# Mutating a minibinder against a Pseudomonas TetR family regulator

The target was a transcriptional regulator of the TetR family from Pseudomonas.

Target sequence: MLPQQPTLRDALTLIVEMIVTEHRIAPALHKAIHEELPSTVRHMAKDEEHLQRQFSQVLRPFMKNVPDPELSIYLMGVAAHAIIHTVTADRPDLLGNPRFVIEVVTLLENYLSRTDEGISG

Starting minibinder sequence: MLDKLADLMRRYFANTPEEKIVVETIIRHAKRFHKAGESEDTLIRAVGFILNHYFGDKEKVMEMVRELN

Predicted starting complex, target first:
């Protein structure tokens, strides 16, 4: 059970930092395994689903003004998963860059903090 | 210790043909990286995260690692 955080930014930082920390440990090994597995077993991966559950667990208190919280959690899970796995495979140097976590958190925070009025003017 | 880890992974996770494919792929690459110089501690930690990635059962992974030690 992930602890509740006092702010949206703290909640996002908790999850993103955990994922980045996990992928810093031997990223080439993770890449090699992922690339070799046949298509018949690729669907077994549970990491995106786990990420979505973690987001739901800690972000829900900050989503009262989000129009469709379930869809937003899904989209954030898909986006964060894609970012982390692409970086792990192609730019693992970024996993050790302290600015990387900050930038991913900022991207996700700006998404959740947007207003529909801002989009329309 | 990687041989013991492999035996445990097979027992804990490799119960279906698809699971066996995943487990054996992880074992093969962990041994390859060890031969190339990666420490056993790093590999055990990385394999634990990778097992959770595919099987989604962190408690079972931790149980297996406790038995390894």
């Amino acid at each position: 059970m992930l602890p509740q955080q006092p702010t949206l930014r703290d909640a996002l930082t908790l999850i993103v930092e955990m994922i980045v920390t996990e992928h810093r440990i031997a990223p080439a090994l993770h890449k090699a395994i992922h690339e070799e597995l046949p298509s018949t077993v690729r669907h077994m991966a549970k990491d995106e689903e786990h990420l979505q559950r973690q987001f739901s667990q800690v972000l829900r208190p900050f989503m009262k003004n989000v129009p469709d919280p379930e869809l937003s959690i899904y989209l954030m899970g898909v986006a964060a998963h894609a970012i982390i796995h692409t970086v792990t495979a192609d730019r693992p140097d970024l996993l050790g860059n302290p600015r990387f976590v900050i930038e991913v958190v900022t991207l996700l925070e700006n998404y959740l903090s947007r207003t529909d009025e801002g989009i329309s003017g | 210790m990687l041989d013991k880890l492999a035996d445990l992974m097979r027992r804990y996770f490799a119960n279906t043909p698809e699971e066996k494919i995943v487990v054996e792929t992880i074992i093969r690459h962990a041994k390859r990286f060890h031969k190339a110089g990666e420490s056993e501690d790093t590999l055990i930690r990385a394999v634990g995260f990778i097992l959770n990635h595919y099987f989604g059962d962190k408690e079972k992974v931790m149980e297996m690692v406790r038995e390894l030690n």

All structures and binding outcomes here are predictions drawn from a modeled interface, not measurements.

Design 1. Mutating histidine 29 to valine, in the binder's second helix, increased predicted affinity over the starting sequence. The histidine had rested against target Ala32, Ile33 and Glu36, forming a hydrogen bond with the glutamate. Valine left Glu36, kept the other two partners and added target Leu29, while binder Arg32 formed a salt bridge with Glu36. A compact nonpolar side chain probably suited this hydrophobic patch better than a polar ring. The design became the current lead.

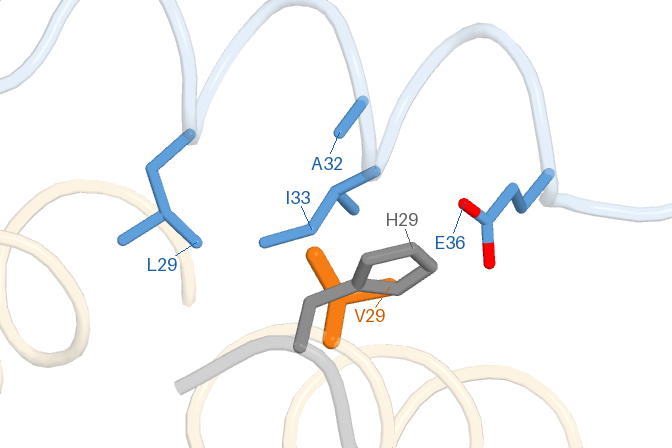
Binder histidine 29 to valine, with the old side chain in gray, the new one in orange, and target Leu29, Ala32, Ile33 and Glu36 in blue. Each close-up shows one of several predicted models, with close polar atoms joined by dashes; the description keeps to bonds found in a majority of the models.

Design 2. Changing the current lead's valine 29 to tryptophan caused a large decrease in predicted affinity. Tryptophan touched target Ala32 and Ile33 and hydrogen-bonded to Glu36, much as histidine had, but it lost target Leu29. Nearby, binder Phe33 came away from target Ala32. The bulky indole ring may have disturbed the fit between the helices by more than a hydrogen bond could repay. Valine stayed.

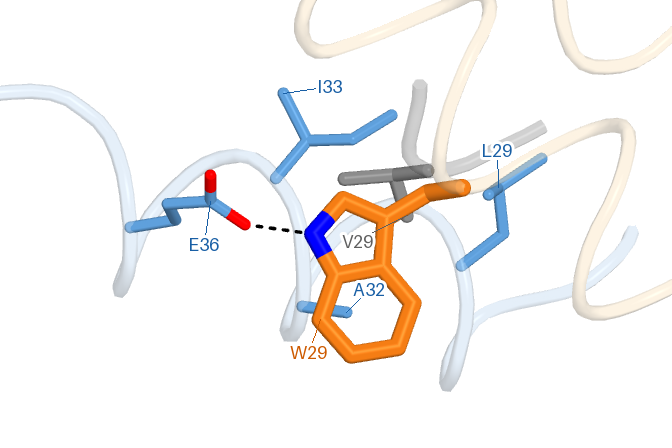
Binder valine 29 to tryptophan, beside target Leu29, Ala32, Ile33 and Glu36.

Design 3. The mutation of glutamate 18 to tryptophan, also in the second helix, was expected to give a weaker binder. Glutamate had lain against target Val41 and Met44, whereas tryptophan reached only Met44. Binder Val22, a helical turn away, lost both of those target residues. Although binder Tyr54 gained contacts elsewhere, the large ring seemed to disrupt the local packing, and it was not kept.

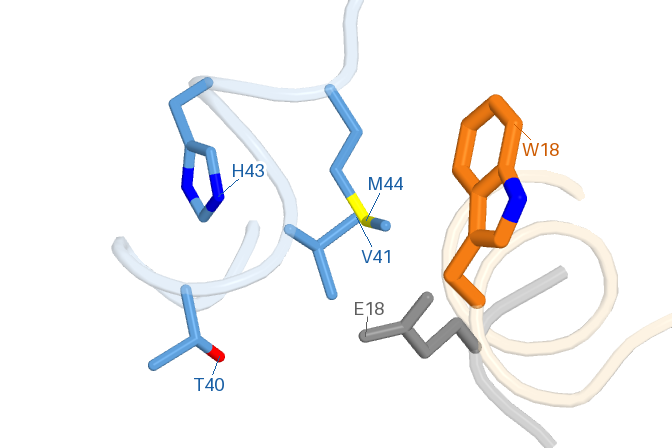
Binder glutamate 18 to tryptophan, with target Thr40, Val41, His43 and Met44.

Design 4. Predicted affinity was essentially unchanged on mutating valine 29 to isoleucine. Isoleucine retained target Leu29, Ala32 and Ile33 and extended to Glu36, while binder Thr25 lost its contact with that glutamate. Valine and isoleucine are both branched and aliphatic, so they probably served this patch in much the same way. The current lead kept valine.

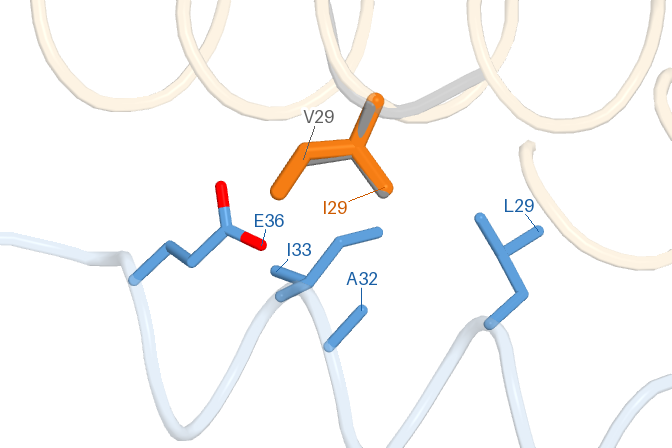
Binder valine 29 to isoleucine, next to target Leu29, Ala32, Ile33 and Glu36.

Design 5. Mutating threonine 25 to arginine, in the second helix, decreased predicted affinity. Like threonine, arginine sat against target Glu36 and Leu37, and it added a hydrogen bond to the Glu36 backbone. However, binder Arg28 lost its salt bridge to Glu36. Another long, positive side chain may have competed with an arginine that was already well placed. Threonine was retained.

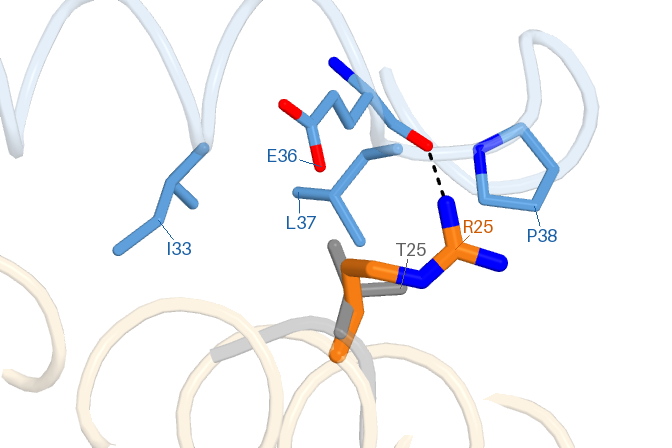
Binder threonine 25 to arginine, with target Ile33, Glu36, Leu37 and Pro38.

Design 6. With the mutation of histidine 53 to glutamine, in the third helix, the design was expected to be a stronger binder. Histidine had hydrogen-bonded to target Glu22 and leaned on His23 and Asp47. Glutamine hydrogen-bonded to target His23 instead, while preserving the contact with Asp47 and the backbone-to-backbone hydrogen bonds with target Lys46 and Asp47. Its flexible amide, able to both donate and accept hydrogen bonds, may have fitted this polar site more comfortably than a ring. This design, carrying Val29 and Gln53, became the current lead.

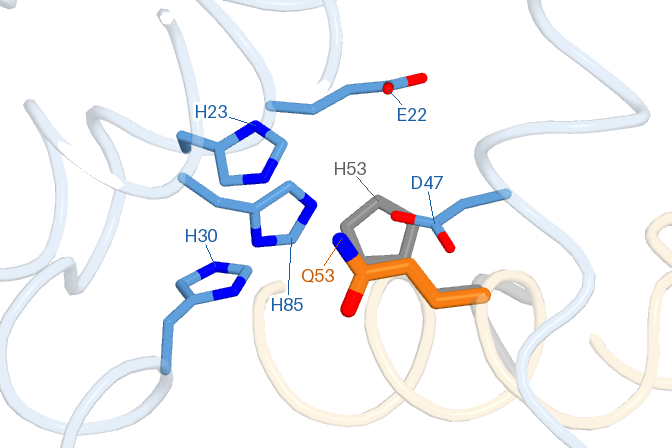
Binder histidine 53 to glutamine, among target Glu22, His23, His30, Asp47 and His85.

Design 7. Predicted affinity decreased with the change of isoleucine 50 to phenylalanine in the third helix. Isoleucine had touched target Leu29, His30 and Ile33, and phenylalanine held only the latter two. New contacts from binder Val29 to target Ala32 and from binder Tyr54 to target Met44 did not compensate. The larger, rigid ring was probably an awkward shape for this space, and the mutation was dropped.

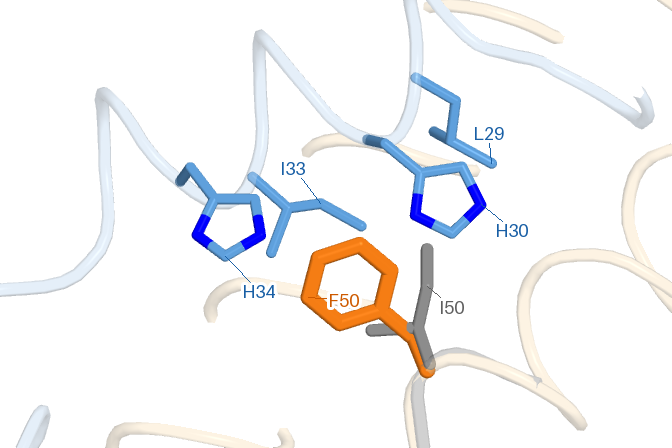
Binder isoleucine 50 to phenylalanine, with target Leu29, His30, Ile33 and His34.

Design 8. Changing glutamine 53 to tyrosine was expected to make a much weaker binder. Tyrosine kept the backbone hydrogen bonds, reached target His30, Ala45 and His85, and hydrogen-bonded to Asp47 and His85, but it gave up the bond to target His23. The added contacts did not explain so large a fall. One possibility was that fitting a big aromatic ring among polar groups cost more than those contacts returned. Glutamine remained.

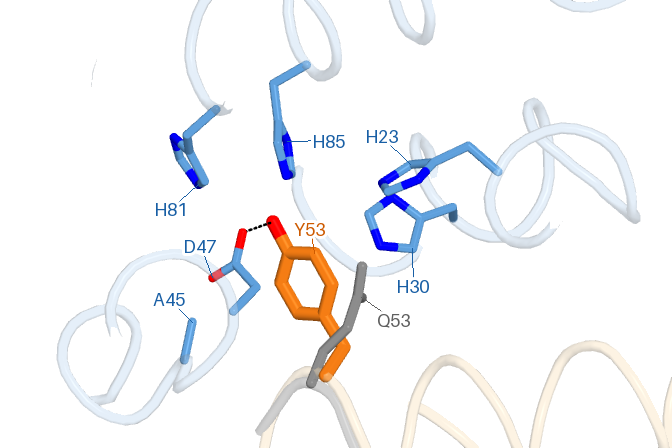
Binder glutamine 53 to tyrosine, among target His23, His30, Ala45, Asp47, His81 and His85.

Design 9. The mutation of glutamate 19 to phenylalanine, in the second helix, lowered predicted affinity. Both side chains touched only target Met44, so the ring found no new partner, and binder Val22 lost its contact with that methionine. A large hydrophobic group may have been poorly buried here, although the contacts alone did not settle the cause. The current lead kept glutamate.

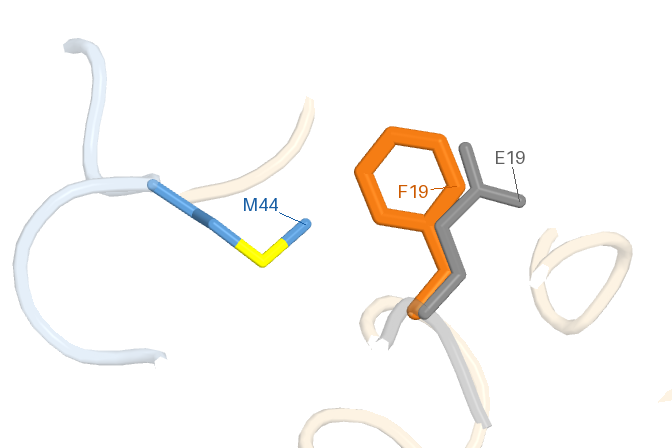
Binder glutamate 19 to phenylalanine, beside target Met44.

Design 10. Mutating arginine 45 to histidine, in the third helix, left predicted affinity about where it was. Arginine had only grazed target Ile25, and histidine settled against it more fully. Nothing else shifted, which suggested that closer contact at this spot was worth little. The mutation was not carried forward.

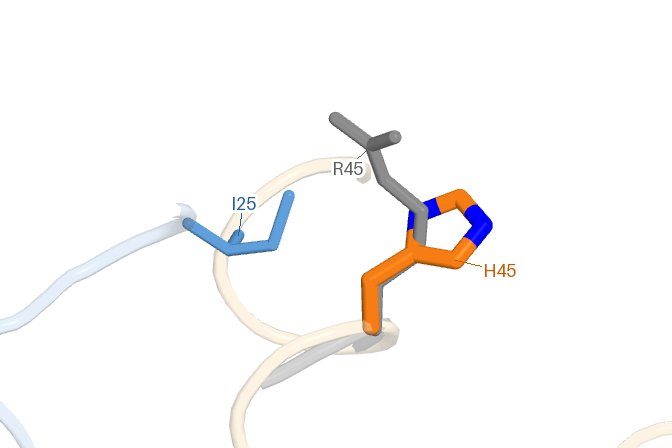
Binder arginine 45 to histidine, beside target Ile25.

Design 11. After the mutation of isoleucine 50 to valine, the design was expected to bind about as well as the current lead. The shorter side chain kept target Ile33 but no longer reached Leu29 or His30. Neighbors adjusted: binder Gln53 gained a hydrogen bond to target His30, binder Val29 traded target Leu29 for Ala32, and binder Tyr54 met target Met44. The site apparently accommodated a smaller aliphatic residue more readily than the earlier aromatic one. Isoleucine stayed.

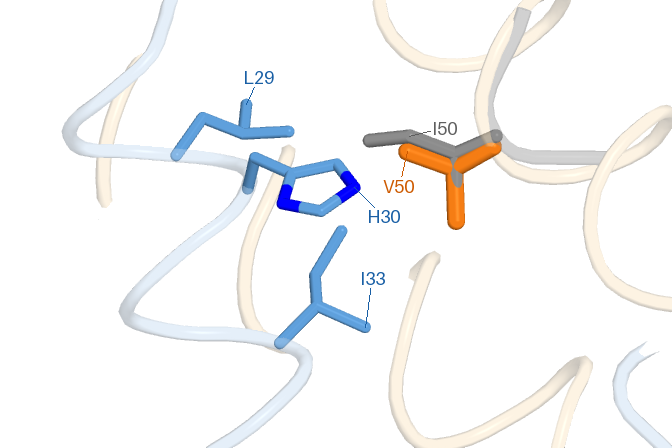
Binder isoleucine 50 to valine, with target Leu29, His30 and Ile33.

Design 12. Changing phenylalanine 49 to asparagine, in the third helix, made no clear difference to predicted affinity. The ring had spanned target Glu22, His23 and His30, while asparagine touched only Glu22, and binder Ala46 came into contact with target Ile25. Either the ring contributed little despite its reach, or the new contact offset its removal. The current lead was unchanged.

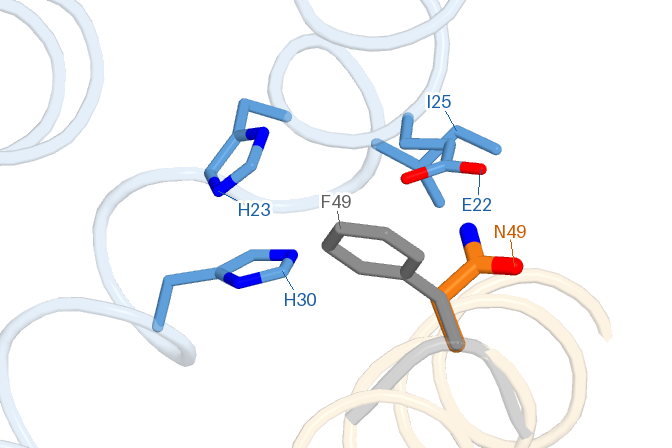
Binder phenylalanine 49 to asparagine, with target Glu22, His23, Ile25 and His30.

Design 13. Predicted affinity held steady on mutating glutamate 19 to serine. Serine merely brushed target Met44, where glutamate had made fuller contact, and binder Val22 also lost Met44. The same Val22 contact had disappeared in design 9, so its loss was unlikely to explain that decrease, which more plausibly came from the phenylalanine itself. Serine was not adopted.

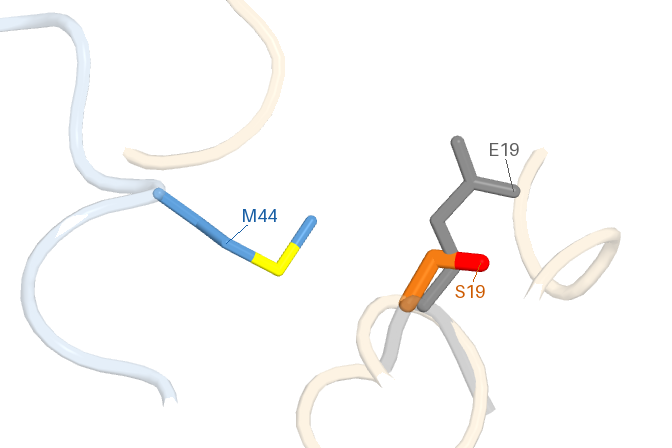
Binder glutamate 19 to serine, beside target Met44.

Design 14. The mutation of valine 29 to isoleucine, now made with Gln53 present, again left predicted affinity about the same. In this lead valine touched target Leu29 and Ile33. Isoleucine added target Ala32 and Glu36, and binder Thr25 once more lost Glu36. The repeated result suggested that the extra carbon largely redistributed the packing, and valine was kept.

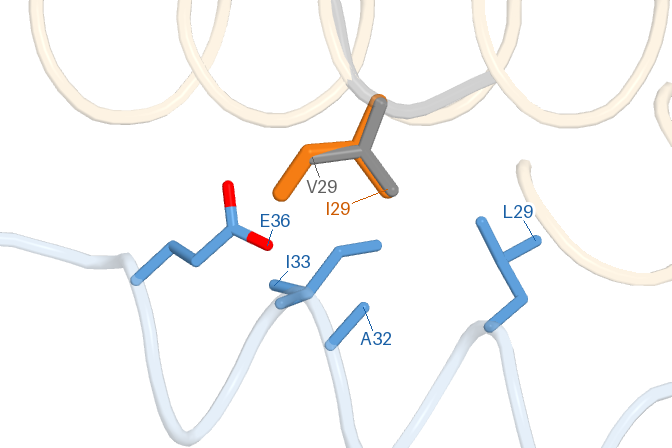
Binder valine 29 to isoleucine, with target Leu29, Ala32, Ile33 and Glu36.

Design 15. Mutating phenylalanine 33 to tyrosine, in the second helix, was expected to give a binder of similar strength. Both rings lay across target Ala28, Leu29 and Ala32, and tyrosine added a hydrogen bond to the Ala28 backbone. A hydroxyl must generally give up bonds to water to form one with a protein, which may explain the lack of gain. Phenylalanine remained.

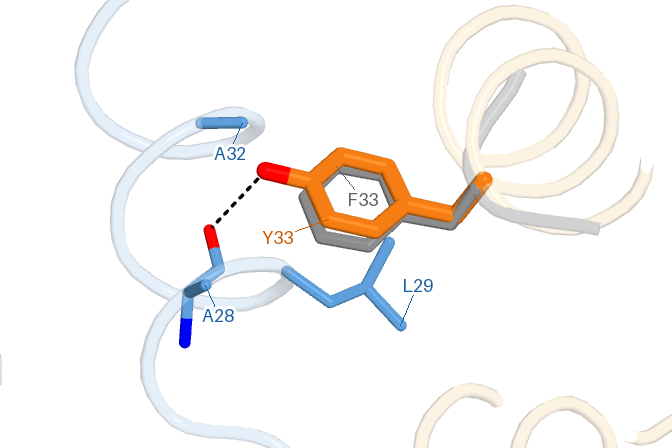
Binder phenylalanine 33 to tyrosine, next to target Ala28, Leu29 and Ala32.

Design 16. The change of arginine 32 to lysine, in the second helix, had little effect on predicted affinity. Lysine preserved the salt bridge to target Glu36, and binder Val29 picked up contacts with target Ala32 and Glu36. Either positive side chain seemed able to pair with the glutamate. The current lead kept arginine.

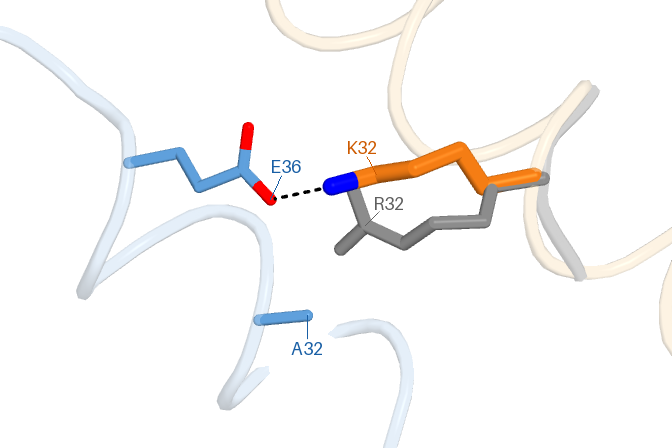
Binder arginine 32 to lysine, with target Ala32 and Glu36.

Design 17. Shortening isoleucine 21 to valine, in the second helix, produced no appreciable change in predicted affinity. Both residues nestled against target Pro38 and Val41, so isoleucine's additional carbon appeared unnecessary for covering this nonpolar surface. The mutation was not taken forward.

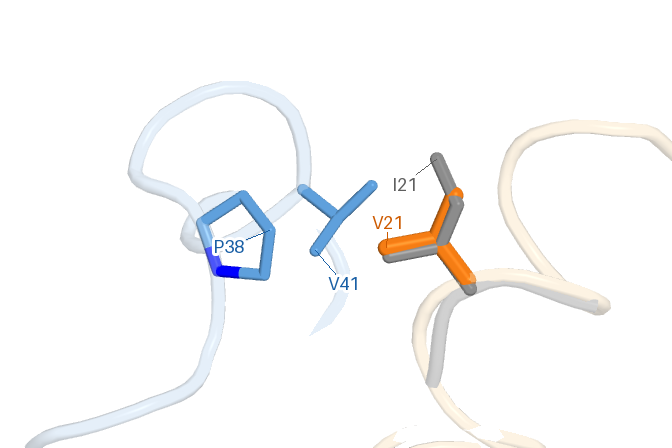
Binder isoleucine 21 to valine, beside target Pro38 and Val41.

Design 18. Mutating threonine 42 to tryptophan, in the third helix, sharply decreased predicted affinity. Threonine had only skimmed target Ile25 and Ala26. Tryptophan pressed against both and hydrogen-bonded to the Ile25 backbone, and binder Gln53 gained a hydrogen bond to target Asp47. These gains did not account for the result, though the ring's bulk may have hindered the seating of the binder as a whole. Threonine was retained.

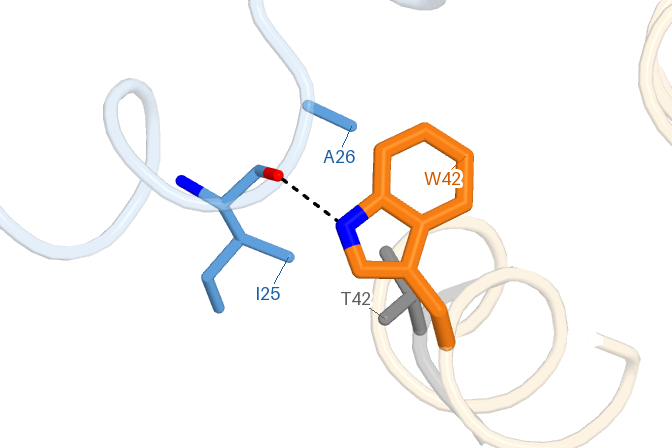
Binder threonine 42 to tryptophan, with target Ile25 and Ala26.

Design 19. With the mutation of lysine 58 to proline, in the fourth helix, predicted affinity was about the same. Neither residue made lasting contact with the target. Proline can disrupt a helix, but any effect here apparently did not reach the interface. The current lead stood.

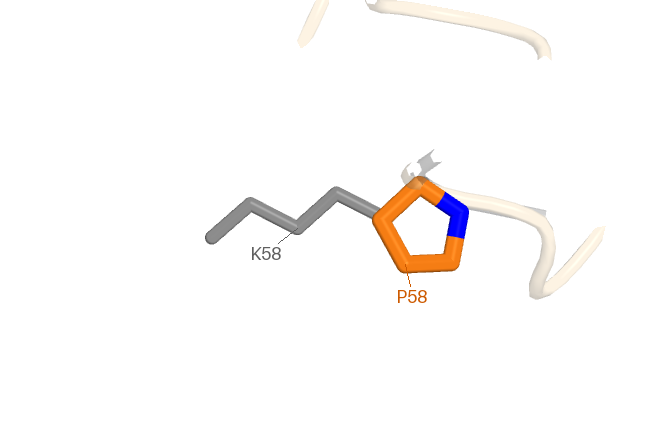
Binder lysine 58 to proline, with no target residue near enough to be drawn.

The best design overall was design 6, which combined histidine 29 to valine with histidine 53 to glutamine. It was expected to be a much stronger binder than the starting sequence, and its interface was predicted with confidence.

Final sequence: MLDKLADLMRRYFANTPEEKIVVETIIRVAKRFHKAGESEDTLIRAVGFILNQYFGDKEKVMEMVRELN

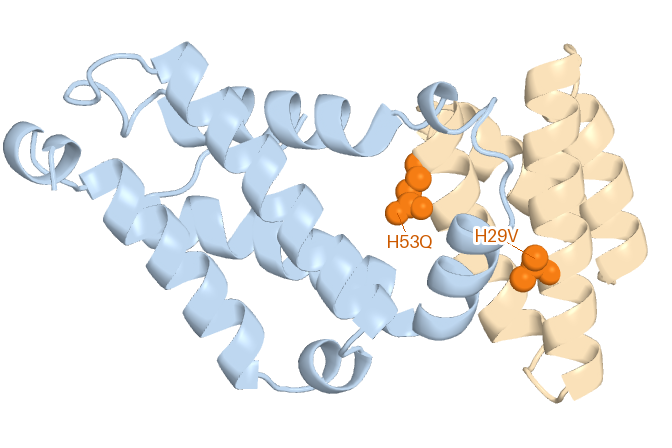
The final complex, with the target in pale blue, the binder in pale orange, and the mutated binder side chains Val29 and Gln53 as orange spheres.

The predictions favored a binder whose second and third helices covered the target's nonpolar surface around Leu29 and Ile33 with moderately sized aliphatic side chains. Valine or isoleucine suited binder positions 29 and 50, flanked by binder Ile26 and by phenylalanine or tyrosine at position 33. Binder Val22, Tyr54 and isoleucine or valine at position 21 continued this packing across target Leu37, Pro38, Val41, Met44 and Ala45.

Among the polar contacts, the predictions favored glutamine at binder position 53, hydrogen-bonded to target His23 while its backbone paired with target Lys46 and Asp47. Target Glu36 was met by binder Arg28 and by arginine or lysine at position 32, with threonine preferred over a further arginine at position 25. Binder positions 45, 49 and 58 each tolerated the one substitution tried, and position 19 accepted serine.

What the predictions most consistently disfavored was new aromatic bulk: tryptophan at binder position 18, 29 or 42, phenylalanine at 19 or 50, and tyrosine at 53. Several of these made new hydrogen bonds and still lowered predicted affinity. The modeled target was best served by compact nonpolar side chains on its hydrophobic patch, positive charge beside its Glu36 and a flexible amide beside its His23.